Mutating an antibody Fv against an arthropod peptidyl-tRNA hydrolase

The target, peptidyl-tRNA hydrolase: MSKETVKSAERIVQYILVRSDLFTKLKWPKGAVMAQACHASNAVLHMFRDDTHVKEYLSDVDNMTTVILGGESESALLELQTRLQGVIDHKLWIEQPEGIVTALATKPYPKSIVAPYFTPFKTLK

The starting Fv: VH: EVQLVESGGGLVQPGGSLRLSCAASGYSLSTGVINWVRQAPGKGLEWVGWINAQFGNKTYAADFKRRFTFSLDTSKSTAYLQMNSLRAEDTAVYYCAKVYLDSSSNYELKTVWGQGTLVTVSS VL: DIQLTQSPSSLSASVGDRVTITCSASQDIDSNLNWYQQKPGKAPKVLIYFASSLDSGVPSRFSGSGSGTDFTLTISSLQPEDFATYYCQQDESDLWTFGQGTKVEIK

The two are predicted to dock like this:
């Protein structure tokens, strides 16, 4: 495989916003919070499994790129969803039994398309 | 509406043990975080630690981790603070405070406090 | 550990006065600072959360400001029921920290 061929194509990436107050205020264990990101990611990849970008993303499973960022509240996730609606395919994860919003995952996209929606957010710490 | 009532305070001799209860009314003891805070007479507020009601993970302030233990009984909607090897400086009003997501306010974080229970450690 | 320092430790004021209390954190806590009011024999009551958001039912004469390390609680026109001790509290870290308190007394 040629590294030069890979560099000429824009990278396909998935963005995930996780609700950071689950860590900081509600004291969820790290594994419980990480599971929220996994749920959102698995759901969105399944929902859009026939999509060209998803097929490309999954065609090289050893080199998938996922970006996980933190939103401070449920409102932060809902506001992001509003901006994505009709433009960026995504899944908002609602954790049962409480019915609380915990994470949002985009379908994989070329980075230039999806990254601008996520500039307000920072990595989970 | 979440309400918390502490109980189990009283007079105990140095070296003794006491278990405090924090009973919740309403739906939310199965979720959220119970903090324990104490206040010695005429002094400020001192954080003791927290326990997560859903997952059971917990953290103690350094001064208390050897002598104090948190536990839960979800069937009774009650959190417990077990205090051992009590000293005179442990004399205080003990509060529980719950941090939770309030469904009636679009799942905004809320904090509710109990009214406290007095522990007196004296010979 | 994050330490919070309140200033002043006490003050005397008259009804109608504007009162300002400060809280300084030993490190950056963003806006993760809460303000509490406590009257003798009573549990603490939340006034302000997330530095500047009024809790439900709190009179609009209370306001909070600041971010990072320096925070302020302001009472725009002191009322008789506002004579109490005020605490700042941080919840940025894994543990809670309280300031030492500010007692507001009638002059």
């Amino acid at each position: 495989m040629s590294k030069e061929t890979v560099k000429s194509a824009e990278r396909i990436v998935q963005y995930i916003l996780v609700r950071s107050d689950l860590f900081t205020k509600l004291k969820w264990p790290k594994g419980a919070v990480m599971a929220q990101a996994c749920h959102a990611s698995n759901a969105v990849l399944h929902m859009f499994r026939d999509d060209t970008h998803v097929k490309e993303y999954l065609s090289d499973v050893d080199n998938m790129t996922t970006v996980i960022l933190g939103g401070e509240s449920e409102s932060a996730l809902l506001e992001l969803q509003t901006r994505l609606q009709g433009v960026i395919d995504h899944k908002l994860w609602i954790e049962q039994p409480e019915g609380i919003v915990t994470a949002l995952a985009t379908k994989p996209y070329p980075k230039s398309i999806v990254a601008p929606y996520f500039t307000p957010f920072k990595t989970l710490k | 509406e979440v309400q918390l009532v502490e109980s189990g305070g009283g007079l105990v001799q140095p070296g003794g043990s006491l278990r405090l209860s924090c009973a919740a009314s309403g739906y939310s003891l199965s979720t959220g975080v119970i903090n324990w805070v104490r206040q010695a007479p005429g002094k400020g507020l001192e954080w003791v630690g927290w326990i997560n009601a859903q997952f059971g993970n917990k953290t103690y302030a350094a001064d208390f981790k050897r002598r104090f233990t948190f536990s839960l009984d979800t069937s009774k909607s009650t959190a417990y603070l077990q205090m051992n090897s009590l000293r005179a400086e442990d004399t205080a009003v003990y509060y529980c405070a719950k941090v939770y997501l309030d469904s009636s306010s679009n799942y905004e974080l809320k904090t509710v406090w109990g009214q406290g229970t007095l522990v007196t450690v004296s010979s | 550990d994050i330490q919070l320092t309140q200033s002043p430790s006490s003050l005397s004021a008259s009804v109608g006065d504007r009162v300002t209390i400060t809280c300084s954190a030993s490190q950056d806590i963003d806006s993760n600072l809460n303000w509490y009011q406590q009257k003798p024999g009573k549990a603490p009551k939340v006034l302000i959360y997330f530095a500047s958001s009024l809790d439900s039912g709190v009179p609009s004469r209370f306001s909070g400001s600041g971010s990072g390390t320096d925070f302020t609680l302001t009472i725009s026109s002191l009322q008789p029921e506002d004579f109490a001790t005020y605490y700042c509290q941080q919840d940025e870290s894994d543990l809670w920290t309280f300031g030492q308190g500010t007692k507001v007394e009638i002059k």

The site includes a helical stretch around the target's Lys25 and Leu26, the loop from Lys27 to Pro29, the segment from Glu95 to Ile100, and Arg19, Glu72 and Glu74. Binder residues are marked VH or VL, unmarked residues belong to the target, and numbering is sequential along each chain. All structures are computed, and each verdict on binding is a prediction from the modelled interface, not a measurement. Each trial starts from, and is compared with, the reference, meaning the best design so far.

1. What comes of changing VL phenylalanine 50 to leucine? The ring only grazes Glu72. The mutation is predicted to be neutral. Leucine makes no lasting contact, and there is probably little to lose in this design.

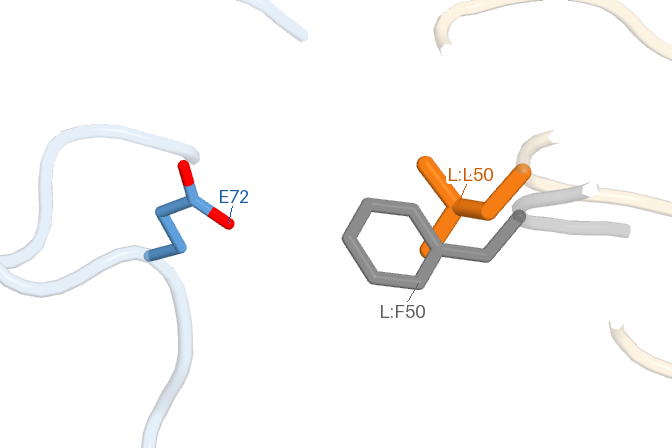
VL phenylalanine 50 to leucine beside Glu72, with the old side chain gray, the new one orange and target residues blue. Here and below, any dashes link polar atoms that lie close in one sampled model; some don't hold up in repeat predictions, and the text doesn't count them.

2. How does VL aspartate 91 to arginine fare? The aspartate packs against Lys25 and forms a salt bridge with it. The prediction is strongly deleterious. No reliable binding pose emerges, plausibly because a long, positive side chain crowds and repels the lysine.

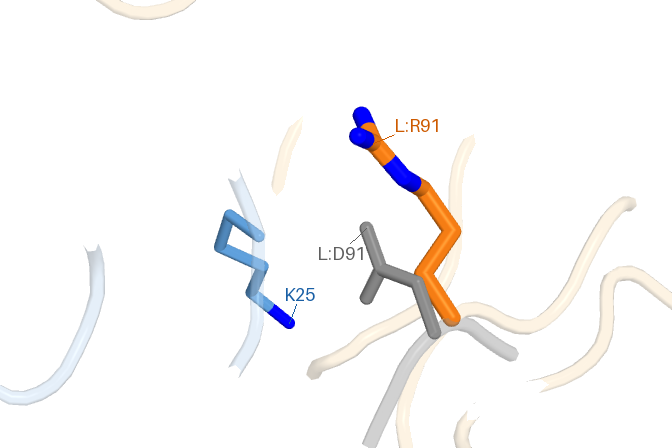
VL aspartate 91 to arginine, with Lys25.

3. What about VH tyrosine 107 to methionine? This CDR-H3 tyrosine rests on Glu74 and Ile100 and hydrogen-bonds to the Glu98 backbone. The swap is predicted to be neutral. Methionine merely brushes Arg19, Glu74, Glu98 and Gly99, suggesting that the tyrosine's contacts contribute little.

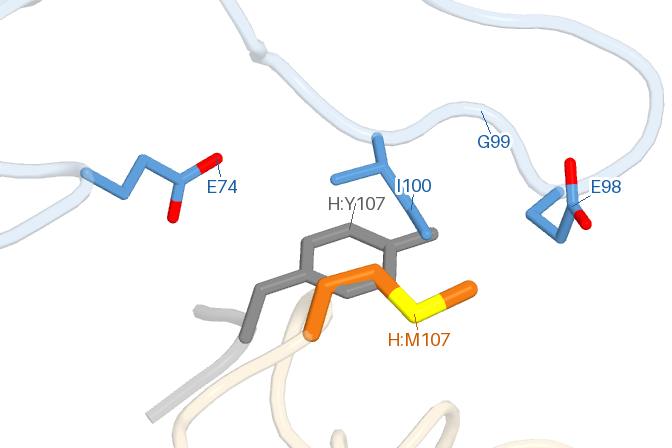
VH tyrosine 107 to methionine, with Glu74, Glu98, Gly99 and Ile100.

4. What follows from VH tryptophan 50 to glutamine? The indole lies against Lys27. A strongly deleterious effect is predicted, and the complex cannot be modelled with confidence. A broad ring can support the hydrocarbon stem of a lysine, and the smaller, polar glutamine probably cannot replace that surface.

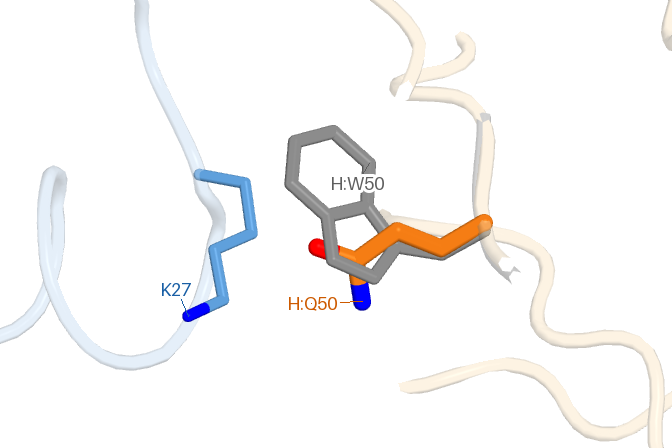
VH tryptophan 50 to glutamine, with Lys27.

5. What does VH leucine 101 to glutamine do? The leucine packs against Leu26 and Ile100. The mutation is predicted to be beneficial and enters the reference. Glutamine keeps the Ile100 contact and hydrogen-bonds to Arg19 and Glu74. Its amide both accepts and donates hydrogen bonds, which likely suits these oppositely charged neighbours. Nearby, VH Tyr107 trades Ile100 for Leu78, and VH Glu108 gains a hydrogen bond to Ser75.

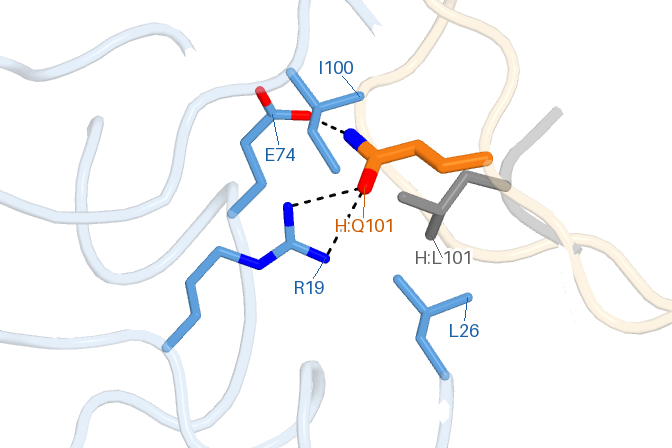
VH leucine 101 to glutamine, with Arg19, Leu26, Glu74 and Ile100.

6. How does the interface respond to VH glutamine 54 to arginine? This CDR-H2 glutamine hydrogen-bonds to Glu98. The predicted effect is beneficial, and arginine is carried forward. It forms salt bridges with Glu95 and Glu98, hydrogen-bonds to the Gln96 backbone and packs along Pro97. A long, positive side chain appears well matched to this acidic segment. VH Thr31 and VH Asp102 also settle against Glu98, while VH Tyr107 shifts to Gly99 and VH Glu108 lets go of Ser75.

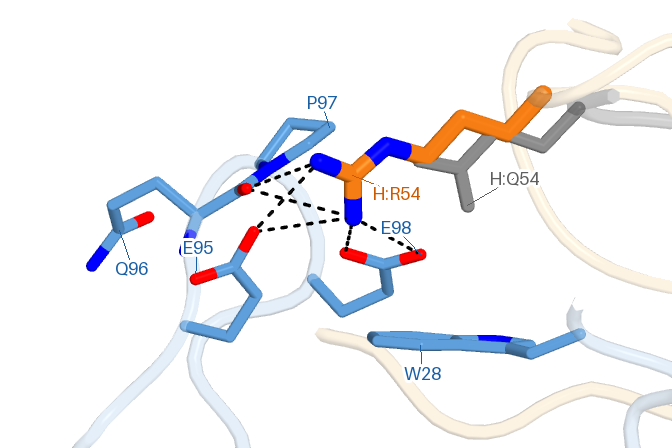
VH glutamine 54 to arginine, with Trp28 and Glu95 to Glu98.

7. What happens with VH asparagine 52 to tyrosine? The asparagine hydrogen-bonds to the backbone of Leu26 and Lys27. This mutation is predicted to be highly deleterious. Tyrosine packs on Pro29 and Ala32 instead, VH Asn57 loses its bond to the Lys27 backbone, and VH Phe55 leaves Trp28. The ring seems too bulky for a spot where a small amide fits against the main chain.

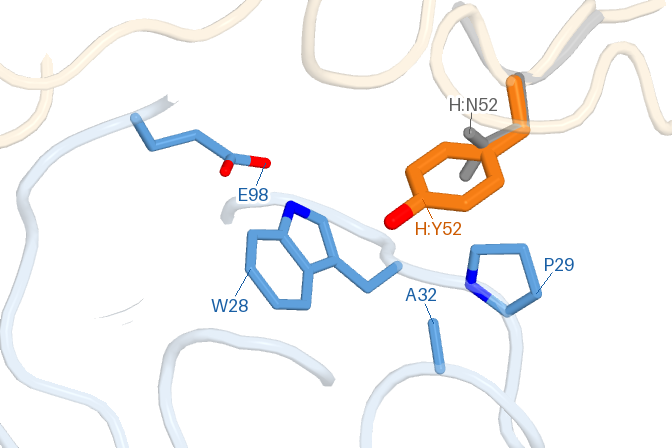
VH asparagine 52 to tyrosine, with the old binder laid onto the new pose and Trp28, Pro29, Ala32 and Glu98 drawn.

8. Where does VH tyrosine 107 to phenylalanine lead? In the current reference, the tyrosine packs on Gly99. The prediction is neutral. Phenylalanine makes the same contact, so the hydroxyl looks dispensable.

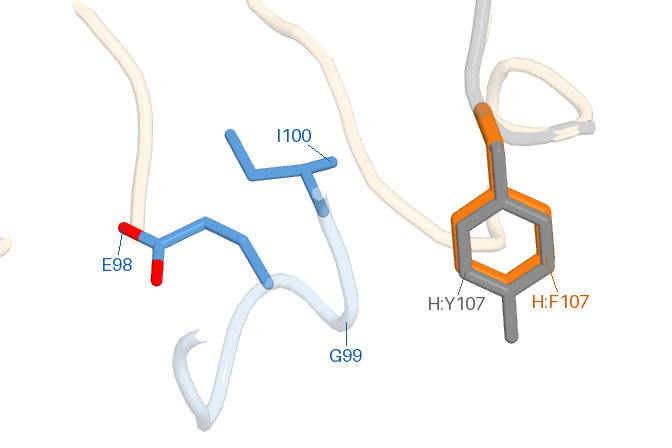
VH tyrosine 107 to phenylalanine, with Glu98, Gly99 and Ile100.

9. What about VL aspartate 30 to tyrosine? This CDR-L1 aspartate has no persistent partner on the target. The change is predicted to be neutral. Tyrosine just reaches Lys125, probably too lightly to matter.

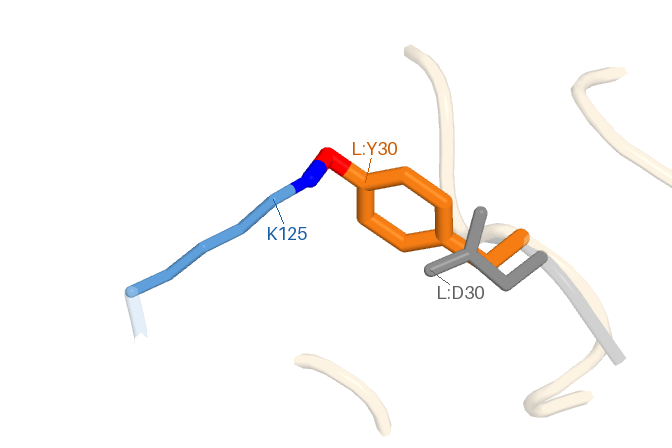
VL aspartate 30 to tyrosine, with Lys125.

10. What is the effect of VH valine 99 to isoleucine? The valine sits in faint contact with Lys25 and Leu26. A neutral result is predicted. The extra carbon lets isoleucine pack against Lys25, but so small an addition apparently counts for little.

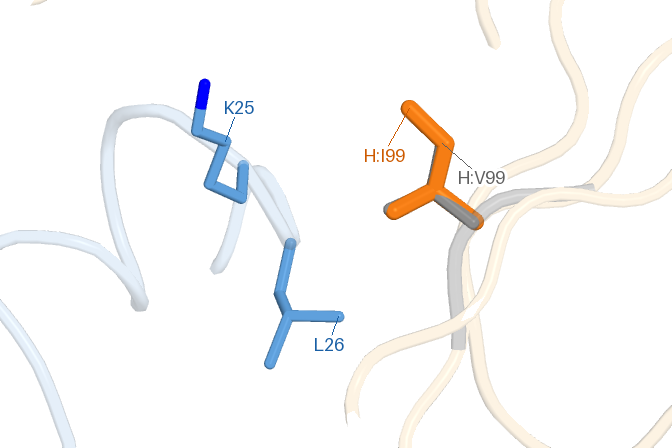
VH valine 99 to isoleucine, with Lys25 and Leu26.

11. How does VL aspartate 91 to alanine fare? The aspartate still packs on Lys25 and pairs with its charge. The mutation is predicted to be neutral. Alanine skims Thr24 and Lys27, and VL Phe50 now packs on Lys25, perhaps compensating. The salt bridge thus seems expendable, and arginine's effect in trial 2 more likely reflects its own bulk or charge.

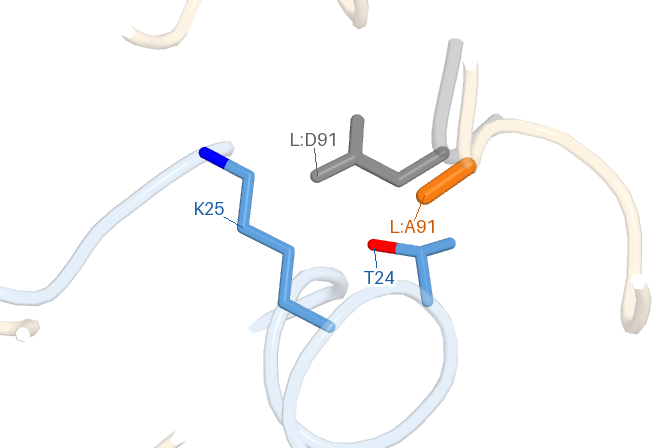
VL aspartate 91 to alanine, with Thr24 and Lys25.

12. What comes of VL asparagine 32 to aspartate? The asparagine lightly touches Thr24 and Lys25. Here the predicted effect is neutral. Aspartate gains a salt bridge to Lys25, but that lysine already has VL Asp91, and a second acid may only repay the cost of shedding its water.

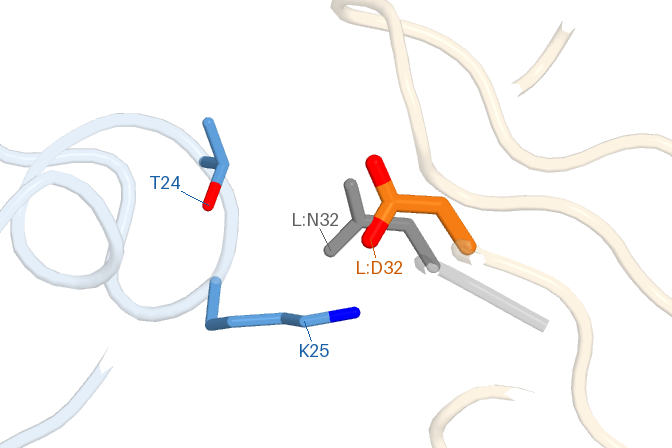
VL asparagine 32 to aspartate, with Thr24 and Lys25.

13. What happens when VH arginine 54 to lysine, VH aspartate 102 to lysine and VH leucine 109 to tyrosine come together? The arginine engages Glu95 through Glu98, the aspartate rests on Glu98, and the leucine packs on Lys25 and Leu26. The combination is predicted to be deleterious. VH Lys54 keeps both salt bridges and the backbone bond but no longer packs on Glu95 or Pro97, and VH Lys102 has no steady partner. VH Tyr109 retains the leucine's contacts and adds hydrogen bonds to Arg19 and Asp21. Lost packing may outweigh the new bonds, but no single mutation can be blamed.

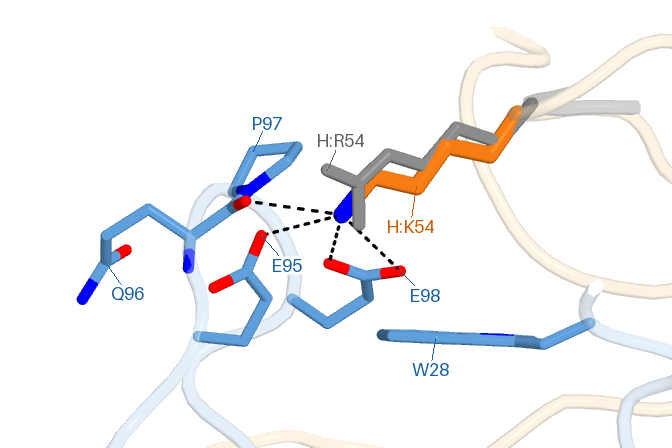
VH arginine 54 to lysine, with Trp28 and Glu95 to Glu98.

14. What does VH phenylalanine 55 to glycine do? The ring lies on Trp28, Pro29 and Ala32. The predicted outcome is severely deleterious. Glycine makes no stable contact, VH Asn57 loses its bond to the Lys27 backbone, and VH Arg54 moves from Pro97 to Trp28. The ring probably both covers a hydrophobic patch and steadies CDR-H2.

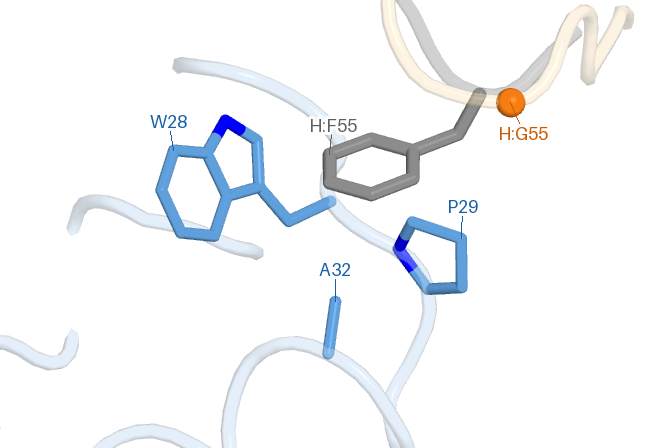
VH phenylalanine 55 to glycine, with Trp28, Pro29 and Ala32.

15. What follows from combining VH asparagine 106 to glycine, VL serine 53 to arginine and VL tryptophan 96 to isoleucine? None of the original residues touches the target consistently. Together the mutations are predicted to be beneficial, and all three join the reference. VL Arg53 forms a salt bridge with Glu72, VL Ile96 packs against Lys27, and VH Gly106 stays out of contact. VH Val99 and VL Tyr49 gain packing on Lys25, while VH Leu109 leaves Leu26. The new charge pair and packing may both help, though the credit cannot be divided.

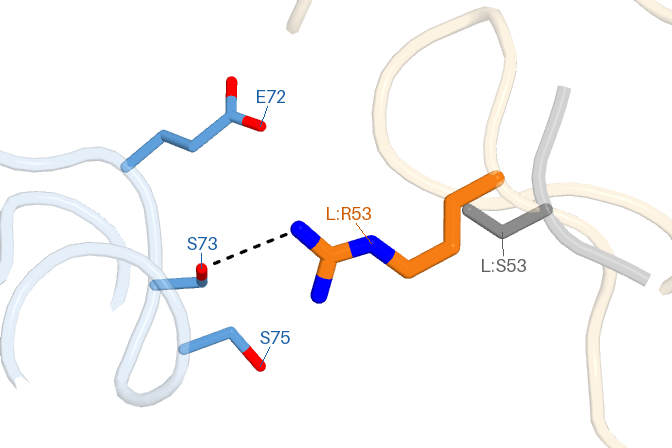
VL serine 53 to arginine, with Glu72, Ser73 and Ser75.

16. What is the effect of VH glutamine 101 to leucine, which restores the starting residue? The glutamine hydrogen-bonds to Arg19 and Glu74 and packs on Ile100. The reversal is predicted to be strongly deleterious. Leucine returns to Leu26 and keeps Ile100, but it cannot make either hydrogen bond, and several contacts elsewhere shift. Together with trial 5, this suggests that polar pairing matters more here than extra hydrophobic contact.

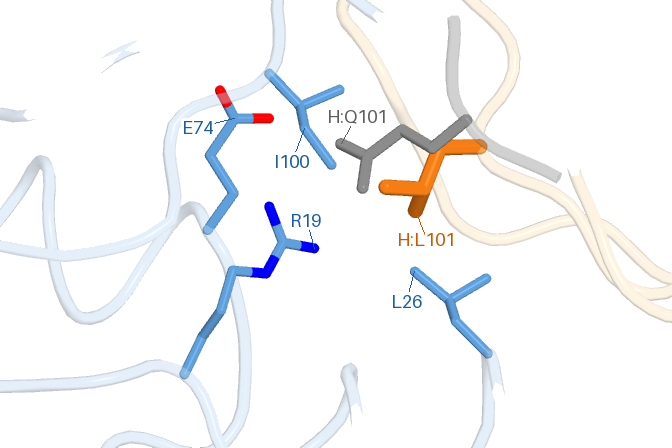
VH glutamine 101 to leucine, with Arg19, Leu26, Glu74 and Ile100.

The best design is the reference from trial 15, predicted to bind far better than the starting Fv. It carries VH Arg54, VH Gln101, VH Gly106, VL Arg53 and VL Ile96.

Its sequence: VH: EVQLVESGGGLVQPGGSLRLSCAASGYSLSTGVINWVRQAPGKGLEWVGWINARFGNKTYAADFKRRFTFSLDTSKSTAYLQMNSLRAEDTAVYYCAKVYQDSSSGYELKTVWGQGTLVTVSS VL: DIQLTQSPSSLSASVGDRVTITCSASQDIDSNLNWYQQKPGKAPKVLIYFASRLDSGVPSRFSGSGSGTDFTLTISSLQPEDFATYYCQQDESDLITFGQGTKVEIK

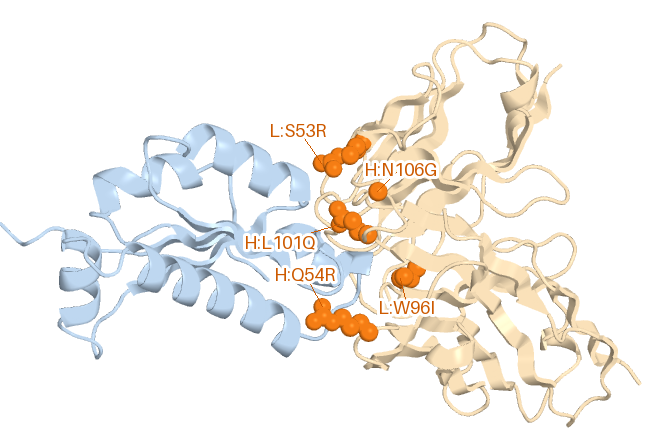
The final complex, with the target pale blue, the binder pale orange and side chains that differ from the start as orange spheres.

What does this target want from a binder? The predictions favor aromatic rings at VH 50, against Lys27, and at VH 55, over Trp28, Pro29 and Ala32. Between them, they favor a small amide at VH 52 that bonds to the target's backbone. Glutamine at VH 101 links Arg19 and Glu74, and arginine at VH 54 pairs with Glu95 and Glu98. Arginine at VL 53 and isoleucine at VL 96 also look suitable, though they are supported only jointly with VH Gly106.

The substitutions tried at VH 99, VH 107, VL 30, VL 32 and VL 50 make little predicted difference, and VL 91 accepts aspartate or alanine. The models argue against putting arginine at VL 91 beside Lys25, a bulky ring at VH 52 or leucine at VH 101, and against removing the ring at VH 50 or VH 55.